The site on this target, a DUF3151 domain-containing protein from Corynebacterium, poses a mixed chemical problem. Acidic and basic side chains lie beside small hydrophobic patches, and a glycine-rich turn between helices offers little but backbone. A binder has to cover this surface without burying charges or polar groups that have no partner.

Target sequence: MEFKDMMAPPPVQLPDDPAAGKDLLNDDTALTHPDSPSVWAARARRELDGGDVLVAYAYARTGYHRSLDRLRANGWKGWGPVPYSHEPNRGVLESIAMLALTSQAIGDNAEYDRCRQMLSDADPAAAEKLL

The binder is an antibody Fv that starts as: VH: EVQLVQSGAEVKKPGASVKVSCKASGYISKSSKAYWVRQAPGQGLEWIGEIYPVSDVTNFNEKFKSRATLTVDTSTSTAYLELSSLRSEDTAVYYCARLKRNTYWGQGTLVTVSS VL: DIQMTQSPSSLSASVGDRVTITCKASQNVRFLVAWFQQKPGKAPKGLIRSTDILLSGVPSRFSGSGSGTDFTLTISSLQPEDFATYYCQQNWSFPKTFGQGTKVEIK

This is the structural model for those sequences.
Amino acid sequence: MEFKDMMAPPPVQLPDDPAAGKDLLNDDTALTHPDSPSVWAARARRELDGGDVLVAYAYARTGYHRSLDRLRANGWKGWGPVPYSHEPNRGVLESIAMLALTSQAIGDNAEYDRCRQMLSDADPAAAEKLL
Amino acid sequence: EVQLVQSGAEVKKPGASVKVSCKASGYISKSSKAYWVRQAPGQGLEWIGEIYPVSDVTNFNEKFKSRATLTVDTSTSTAYLELSSLRSEDTAVYYCARLKRNTYWGQGTLVTVSS
Amino acid sequence: DIQMTQSPSSLSASVGDRVTITCKASQNVRFLVAWFQQKPGKAPKGLIRSTDILLSGVPSRFSGSGSGTDFTLTISSLQPEDFATYYCQQNWSFPKTFGQGTKVEIK
């Protein structure tokens, strides 16, 4: 008998984002810390705000990929909580949110639905706040 | 260069509806977000809402959500704002804007709601 | 709703002056602040987005700075065509609220 929901993994607590404390939008920050989900989420948000939806999508996709890298390196099992209240997790959640929002902006509703669900599974309150 | 041309001024009675059009002359990408802002006489700017034409996703100022409809006809490059249940405080100039690297603004449409 | 408060509400300046307008958000809006110029009887014109990105066609005498809750628009050397009302806007959270405006008048 399997009790998947009763055996959820412990909440993920990432170490500090590689770009913590830096100007996330500075090109030198991105070149120094290309593995930072926060860097790519911020750049994606800037480009989405400016109406460059395809560039925003590309940055969000990069941030999403680097987010998966960090999650897997730190005990994430492909599911389970990633609390927004833990500040080092925020760049990951914001990258997933940016992929959702940019997917929606370009009309990829299937990808939006997938990312929204992933974000909600990680932190339902963050999904409401960030989307 | 893109120019946005809005429909002409409207005079309405309370309780009526108005539909303001905003047509882009020249090429504008289907991914170009459209948004609407209004300005009551002598007042500042108020954000109404936005629409992404490709996905039809809309986001509204909650103040207007129950009364406002945003649409885009991509075949004619025309955005529309419809505002129902008009009140005297809805008297304003209504501006459309399209966003793609730059912001392009329509000339504004005066809507007057008088008893 | 996030409130955006501009200071000053009006100012008088001479051609050539350095002009600074500030905008304070009631909550952290990250870097998502835009600035607009509006002349009487005209539509607004975008100047700056994302705090400090100058829009195409906007003269380099305009610049923006800030982060979080405190933002600044600077005109390094005021020109006759710069007498107008200026608005900030936050784009972090819906509704995307504007400041109340700052009128820049000729002295």

Binder residues carry H: for the heavy chain or L: for the light chain, and target residues have no prefix. Numbering runs sequentially along each chain and follows no antibody scheme. Each round makes replacements in the parent sequence, meaning the best design so far. All structures and binding effects here are computed, and only experiments could confirm them.

Does H:V54A + H:R101K hurt binding?

Prediction: No, it helps, and the variant becomes the parent sequence. In CDR-H2, H:Ala54 packs against Ile106 as valine did. In CDR-H3, H:Lys101 keeps arginine's salt bridge to Asp52 and its backbone hydrogen bond with Gly50, though it stops packing against Asp52. Smaller side chains appear sufficient here, but the contacts do not explain the gain or show which replacement supplies it.

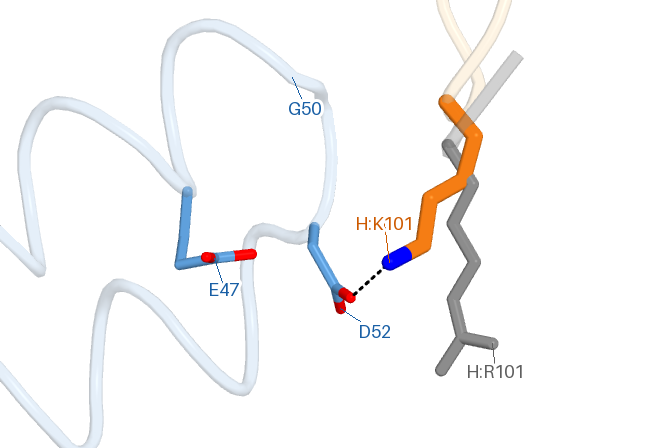
H:R101K beside Glu47, Gly50 and Asp52, with the old side chain in gray, the new one in orange and target residues in blue. Dashes in these pictures mark polar contacts in a single prediction; the text follows the consensus of the predictions, so the two can differ.

How does H:L99K + H:K101R alter the way the binder recognises the target?

Prediction: Recognition is about the same, so the parent sequence stays. In CDR-H3, H:Lys99 lies against Gly50 and Gly51 as leucine did and adds a hydrogen bond to the Asp49 backbone. H:Arg101 holds the Asp52 salt bridge but lacks the backbone bond with Gly50. The gain and the loss may cancel.

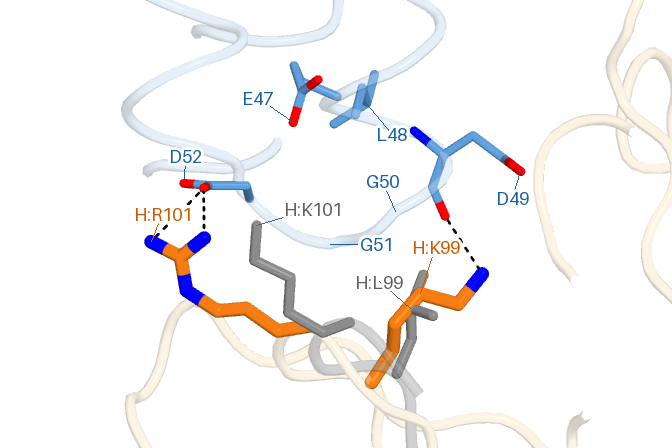
H:L99K + H:K101R along the target stretch from Glu47 to Asp52.

Is H:Y52P + H:S55A an improvement over the parent sequence?

Prediction: No, it is a large step backward. In CDR-H2, H:Tyr52 packed against Ala105, whereas proline meets Gln104. H:Ala55 has no hydroxyl to continue serine's hydrogen bond to the Gln104 backbone and only grazes Gln104 and Asn109. H:Leu99 also loses Gly50. The missing ring, the missing hydroxyl or proline's constraint on the loop could each contribute.

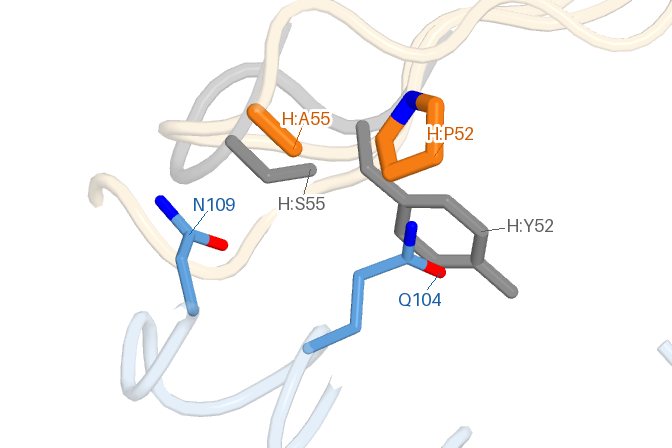
H:Y52P + H:S55A near Gln104 and Asn109, with the earlier binder laid onto the new pose.

Does H:S55T + L:N91I weaken binding?

Prediction: Yes, severely, and no reliable binding mode emerges. Threonine keeps the hydroxyl that H:Ser55 offers the Gln104 backbone but adds a methyl group that may crowd it. In CDR-L3, isoleucine replaces an asparagine that only brushes Asp49, and could leave a nonpolar group near that carboxylate. Either might be responsible.

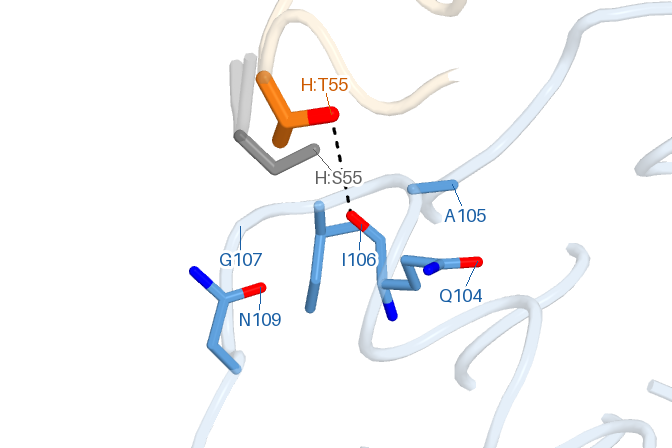
H:S55T beside Gln104, Ala105, Ile106 and Asn109.

What does L:F31A do to recognition of the target?

Prediction: Recognition worsens greatly, and the model cannot place the binder with confidence. L:Phe31, in CDR-L1, rests its ring against Leu25, Ala42, Arg45 and Arg46. Arginines have nonpolar stems and flat charged ends, both good partners for an aromatic ring, and alanine's methyl cannot span such a surface. Because this replacement stands alone, it marks the phenylalanine as a likely anchor.

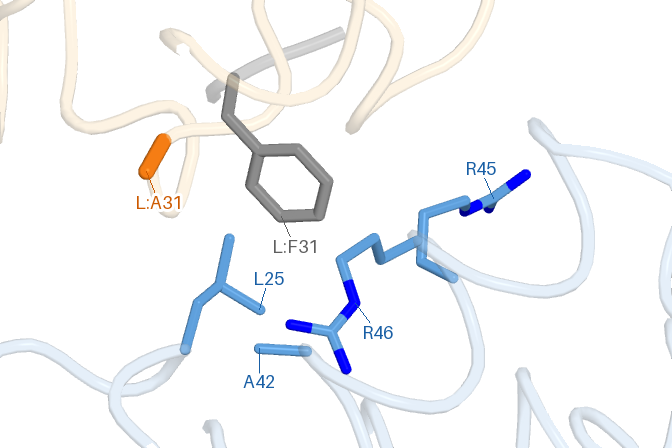
L:F31A among Leu25, Ala42, Arg45 and Arg46.

Does H:S55D + H:L99D improve on the parent sequence?

Prediction: No, it falls far behind, with no dependable pose. H:Ser55 bonds to the Gln104 backbone and H:Leu99 covers Gly50 and Gly51. Aspartate cannot donate a hydrogen bond to a backbone carbonyl, and at H:99 it would bring negative charge close to Asp49 and Asp52. Both are plausible costs, and this round cannot separate them.

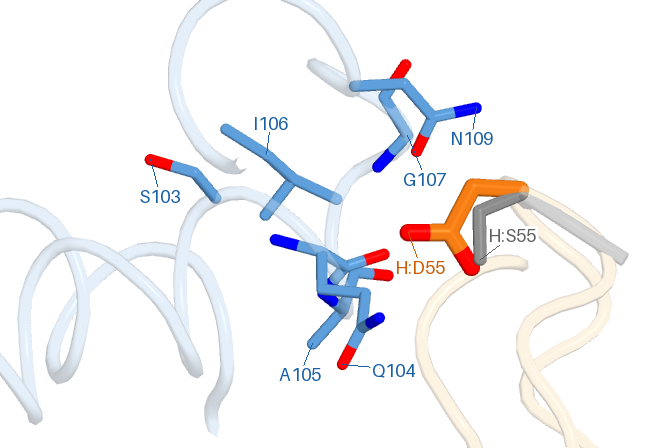
H:S55D near Gln104, Ala105 and Asn109, with the variant laid onto the earlier design's pose.

Does L:N91Y hurt binding?

Prediction: Yes, it hurts badly. Where asparagine hardly reached Asp49, L:Tyr91 packs against it, hydrogen-bonds to it and makes a backbone hydrogen bond with Arg45. Elsewhere, H:Ser31 gains Val53 and H:Tyr52 gains Gln104. However, H:Leu99 loses Gly50, L:Leu32 loses Asp49, and L:Arg30 comes near the similarly charged Arg90. The bulky ring seems to make its own contacts at the expense of the surrounding fit.

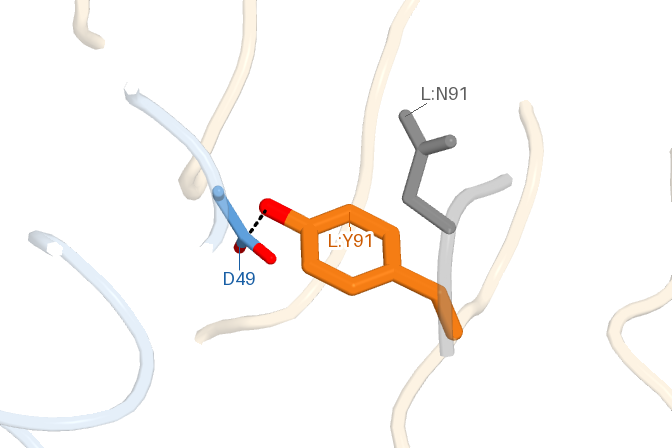
L:N91Y beside Asp49.

How does H:S55Y + L:R30Q alter recognition?

Prediction: Recognition becomes much worse, and the binder's position is uncertain. Tyrosine probably cannot put its hydroxyl where H:Ser55 meets the Gln104 backbone. In CDR-L1, L:Arg30 had a hydrogen bond to Tyr84 and a salt bridge to Glu94, while sitting close to the positive Lys129. Neutral glutamine would remove both the repulsion and the salt bridge, so the loss may arise on either chain.

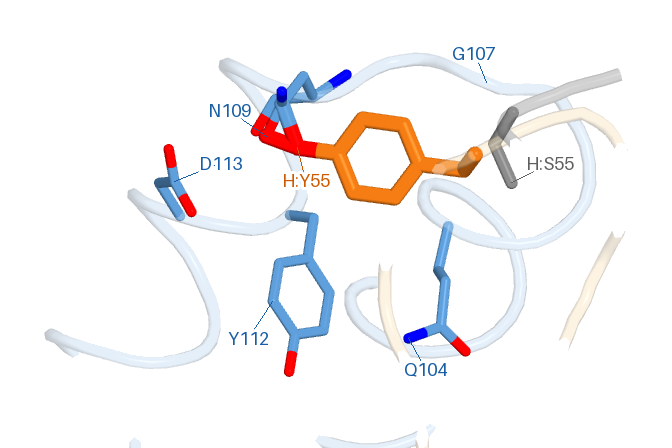
H:S55Y near Gln104, Gly107, Asn109 and Tyr112.

Is H:L99Q a better binder than the parent sequence?

Prediction: Yes, it is an improvement and is carried forward. H:Gln99 stays against Gly50 but gives up leucine's contact with Gly51, which H:Lys33 of CDR-H1 now takes. L:Arg30 loses its bond to Tyr84, and L:Trp92 leaves Leu130. A neutral amide may suit the turn's exposed backbone better than a hydrocarbon does, although the contact changes alone do not account for the gain.

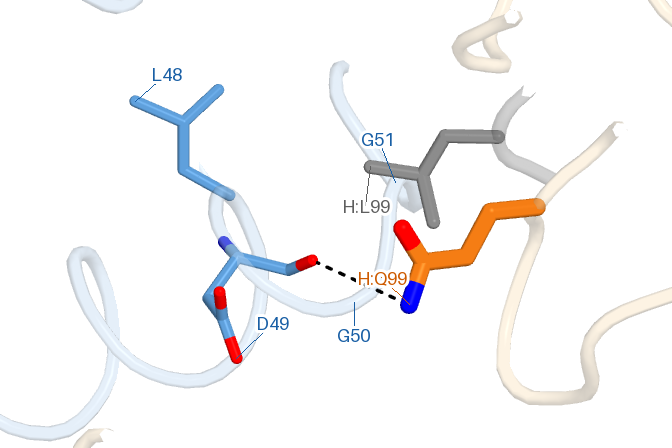
H:L99Q beside Leu48, Asp49, Gly50 and Gly51.

Does H:S55R + L:R30K weaken binding?

Prediction: Yes, by a wide margin. In this parent sequence H:Ser55 hydrogen-bonds to the backbone of Gln104 and Ala105, while the long arginine merely skims them and Asn109. L:Lys30 keeps the Glu94 salt bridge and avoids Lys129. L:Ser50 and L:Trp92 gain hydrogen bonds, but H:Ser31 loses Leu54, and H:Lys33 loses Gly51 and the Asp49 backbone. This pattern points toward the heavy-chain replacement without isolating it.

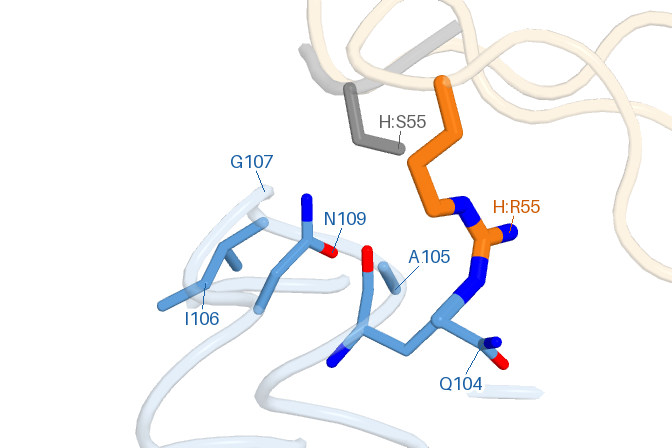
H:S55R beside Gln104, Ala105, Ile106 and Asn109.

What does L:R49Y do to recognition?

Prediction: Recognition worsens, and the parent sequence is kept. At this framework position, tyrosine packs against Gly50 just as arginine did. L:Ser50 gains a hydrogen bond to Asp49, but H:Lys33 loses its hold on the Asp49 backbone and on Gly51. Arginine's flexibility and positive charge may be better suited to a stretch containing Glu47 and Asp49.

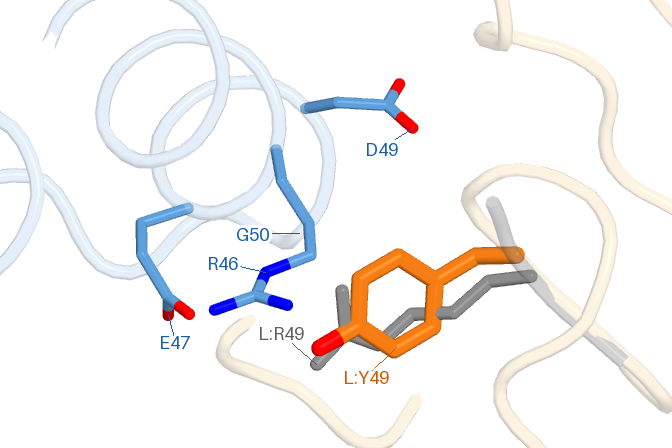
L:R49Y beside Arg46, Glu47, Asp49 and Gly50.

Is H:S31N + L:N91S an improvement over the parent sequence?

Prediction: Yes, and it becomes the new parent sequence. In CDR-H1, H:Ser31 simply packed against Leu54. Asparagine, whose amide both donates and accepts hydrogen bonds, keeps that contact, packs against Asp52, and bonds to Asp52 and the backbone of Val53 and Leu54. L:Ser91 turns asparagine's packing against Asp49 into a hydrogen bond.

Nearby, H:Ser32 forms a backbone bond with Gly51, H:Lys33 bonds to the Leu48 backbone, and L:Lys96 makes a salt bridge with Asp49, although L:Arg49 leaves Gly50. The short polar side chains apparently let the binder settle around the turn, but their separate contributions are unknown.

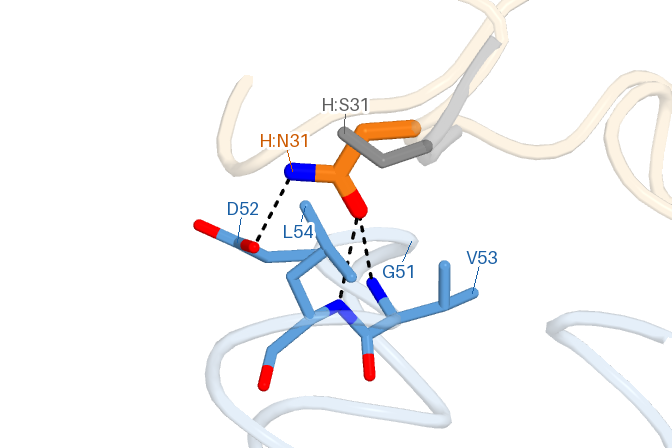
H:S31N beside Gly51, Asp52, Val53 and Leu54.

Does H:V57P + H:Q99E hurt binding?

Prediction: Yes, greatly, and the binder shifts on the target. In CDR-H2, H:Val57 packed against Gln104, whereas proline meets Tyr112. H:Gln99 touched Gly50 and bonded to the Asp49 backbone, but glutamate makes only slight contact with Asp49. H:Asn31 loses its bonds to Asp52 and Val53, and L:Arg30 approaches Arg90. Repulsion from the acidic turn would also fit the aspartate tried at H:99, though proline may distort its own loop.

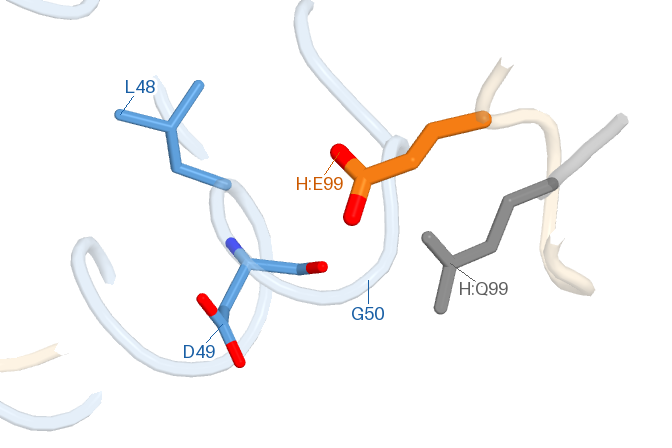
H:Q99E beside Leu48, Asp49 and Gly50.

How does L:R49E alter recognition?

Prediction: Recognition worsens sharply. In this parent sequence L:Arg49 hydrogen-bonds to the Arg46 backbone, while glutamate only grazes Gly50. H:Asn31 again loses its bonds to Asp52 and Val53, and new contacts from H:Asn31 to Val53 and L:Trp92 to Arg45 do not compensate. Together with the tyrosine result, this suggests that a positive side chain suits the position, a neutral ring less so, and an acid least.

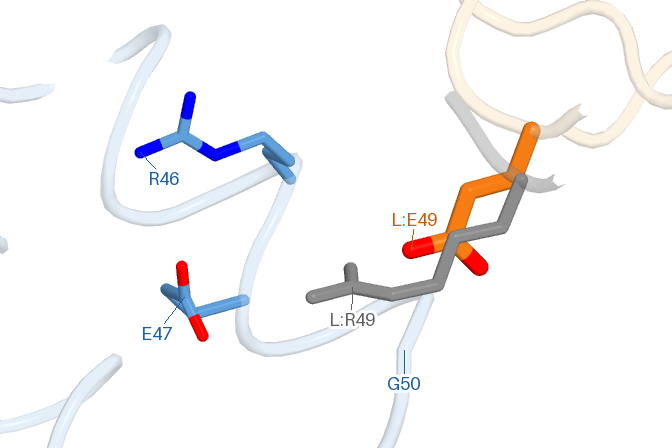
L:R49E beside Arg46, Glu47 and Gly50.

Does H:S55L + L:F31W improve on the parent sequence?

Prediction: No, it is a major setback, and no trustworthy complex results. Leucine cannot make the hydrogen bonds of H:Ser55 to Gln104 and Ala105. Tryptophan remains aromatic but may be too large for the place L:Phe31 occupies among Leu25, Ala42, Arg45 and Arg46. Since the two change together, tryptophan's own effect remains open.

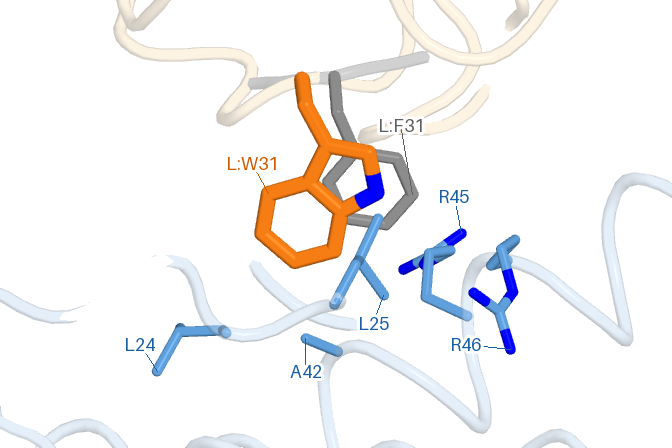
L:F31W among Leu25, Ala42, Arg45 and Arg46.

Does H:Y52F + L:S91D weaken binding?

Prediction: Yes, drastically, leaving the pose unresolved. H:Tyr52 packs against Leu48, Val53 and Ala105, which phenylalanine could in principle also do. Aspartate at L:91 replaces the hydroxyl bonded to Asp49 with a second carboxylate. That repulsion is the likelier cause, but a role for the tyrosine hydroxyl is not excluded.

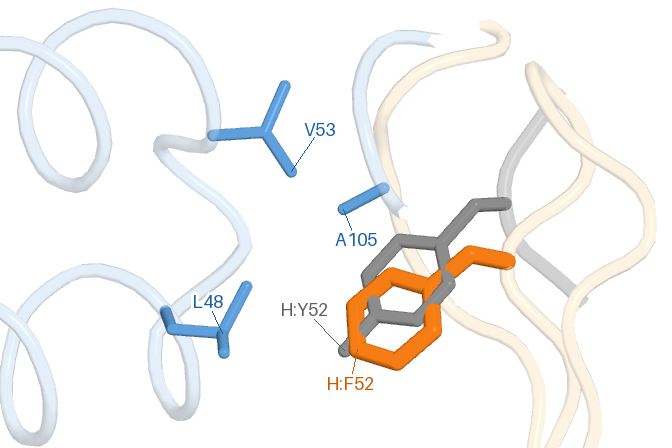
H:Y52F beside Leu48, Val53 and Ala105.

The best design overall carries H:S31N + H:V54A + H:L99Q + H:R101K + L:N91S. It is predicted to bind far better than the starting design, with a confidently modelled interface.

Its sequence is: VH: EVQLVQSGAEVKKPGASVKVSCKASGYISKNSKAYWVRQAPGQGLEWIGEIYPASDVTNFNEKFKSRATLTVDTSTSTAYLELSSLRSEDTAVYYCARQKKNTYWGQGTLVTVSS VL: DIQMTQSPSSLSASVGDRVTITCKASQNVRFLVAWFQQKPGKAPKGLIRSTDILLSGVPSRFSGSGSGTDFTLTISSLQPEDFATYYCQQSWSFPKTFGQGTKVEIK

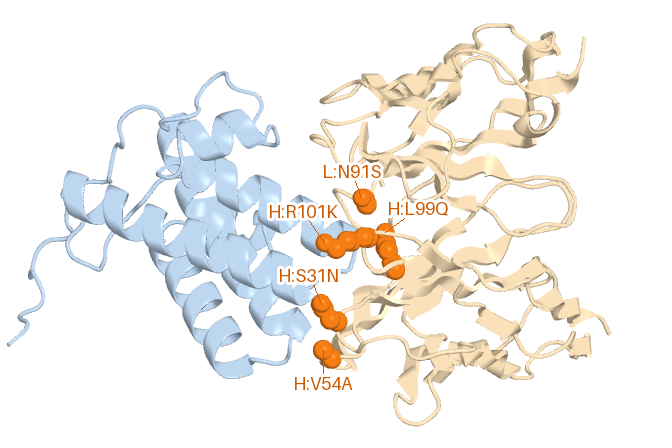
The final complex, with the target in pale blue, the binder in pale orange and side chains that differ from the start as orange spheres.

Around the target's acidic turn, the predictions favor hydrogen-bond donors and positive charge. H:Asn31, H:Lys33, H:Gln99 and L:Arg49 engage exposed backbone between Arg46 and Leu54. H:Lys101 pairs with Glu47 and Asp52, while L:Lys96 and the small L:Ser91 meet Asp49.

On either side, the predictions favor aromatic packing, with L:Phe31 against Leu25, Ala42, Arg45 and Arg46, and H:Tyr52 against Leu48, Val53 and Ala105. A small alanine at H:54 suffices for Ile106. Serine looks best at H:55, bonding to the Gln104 and Ala105 backbone, since every variant that replaces it fares far worse, though always with a second replacement present.

The predictions argue against stripping the ring from L:31, putting a bulky residue at L:91, or exchanging L:Arg49 for tyrosine or glutamate. Less directly, they also discourage proline in CDR-H2 and acids at H:99 or L:91, where the target already carries negative charge.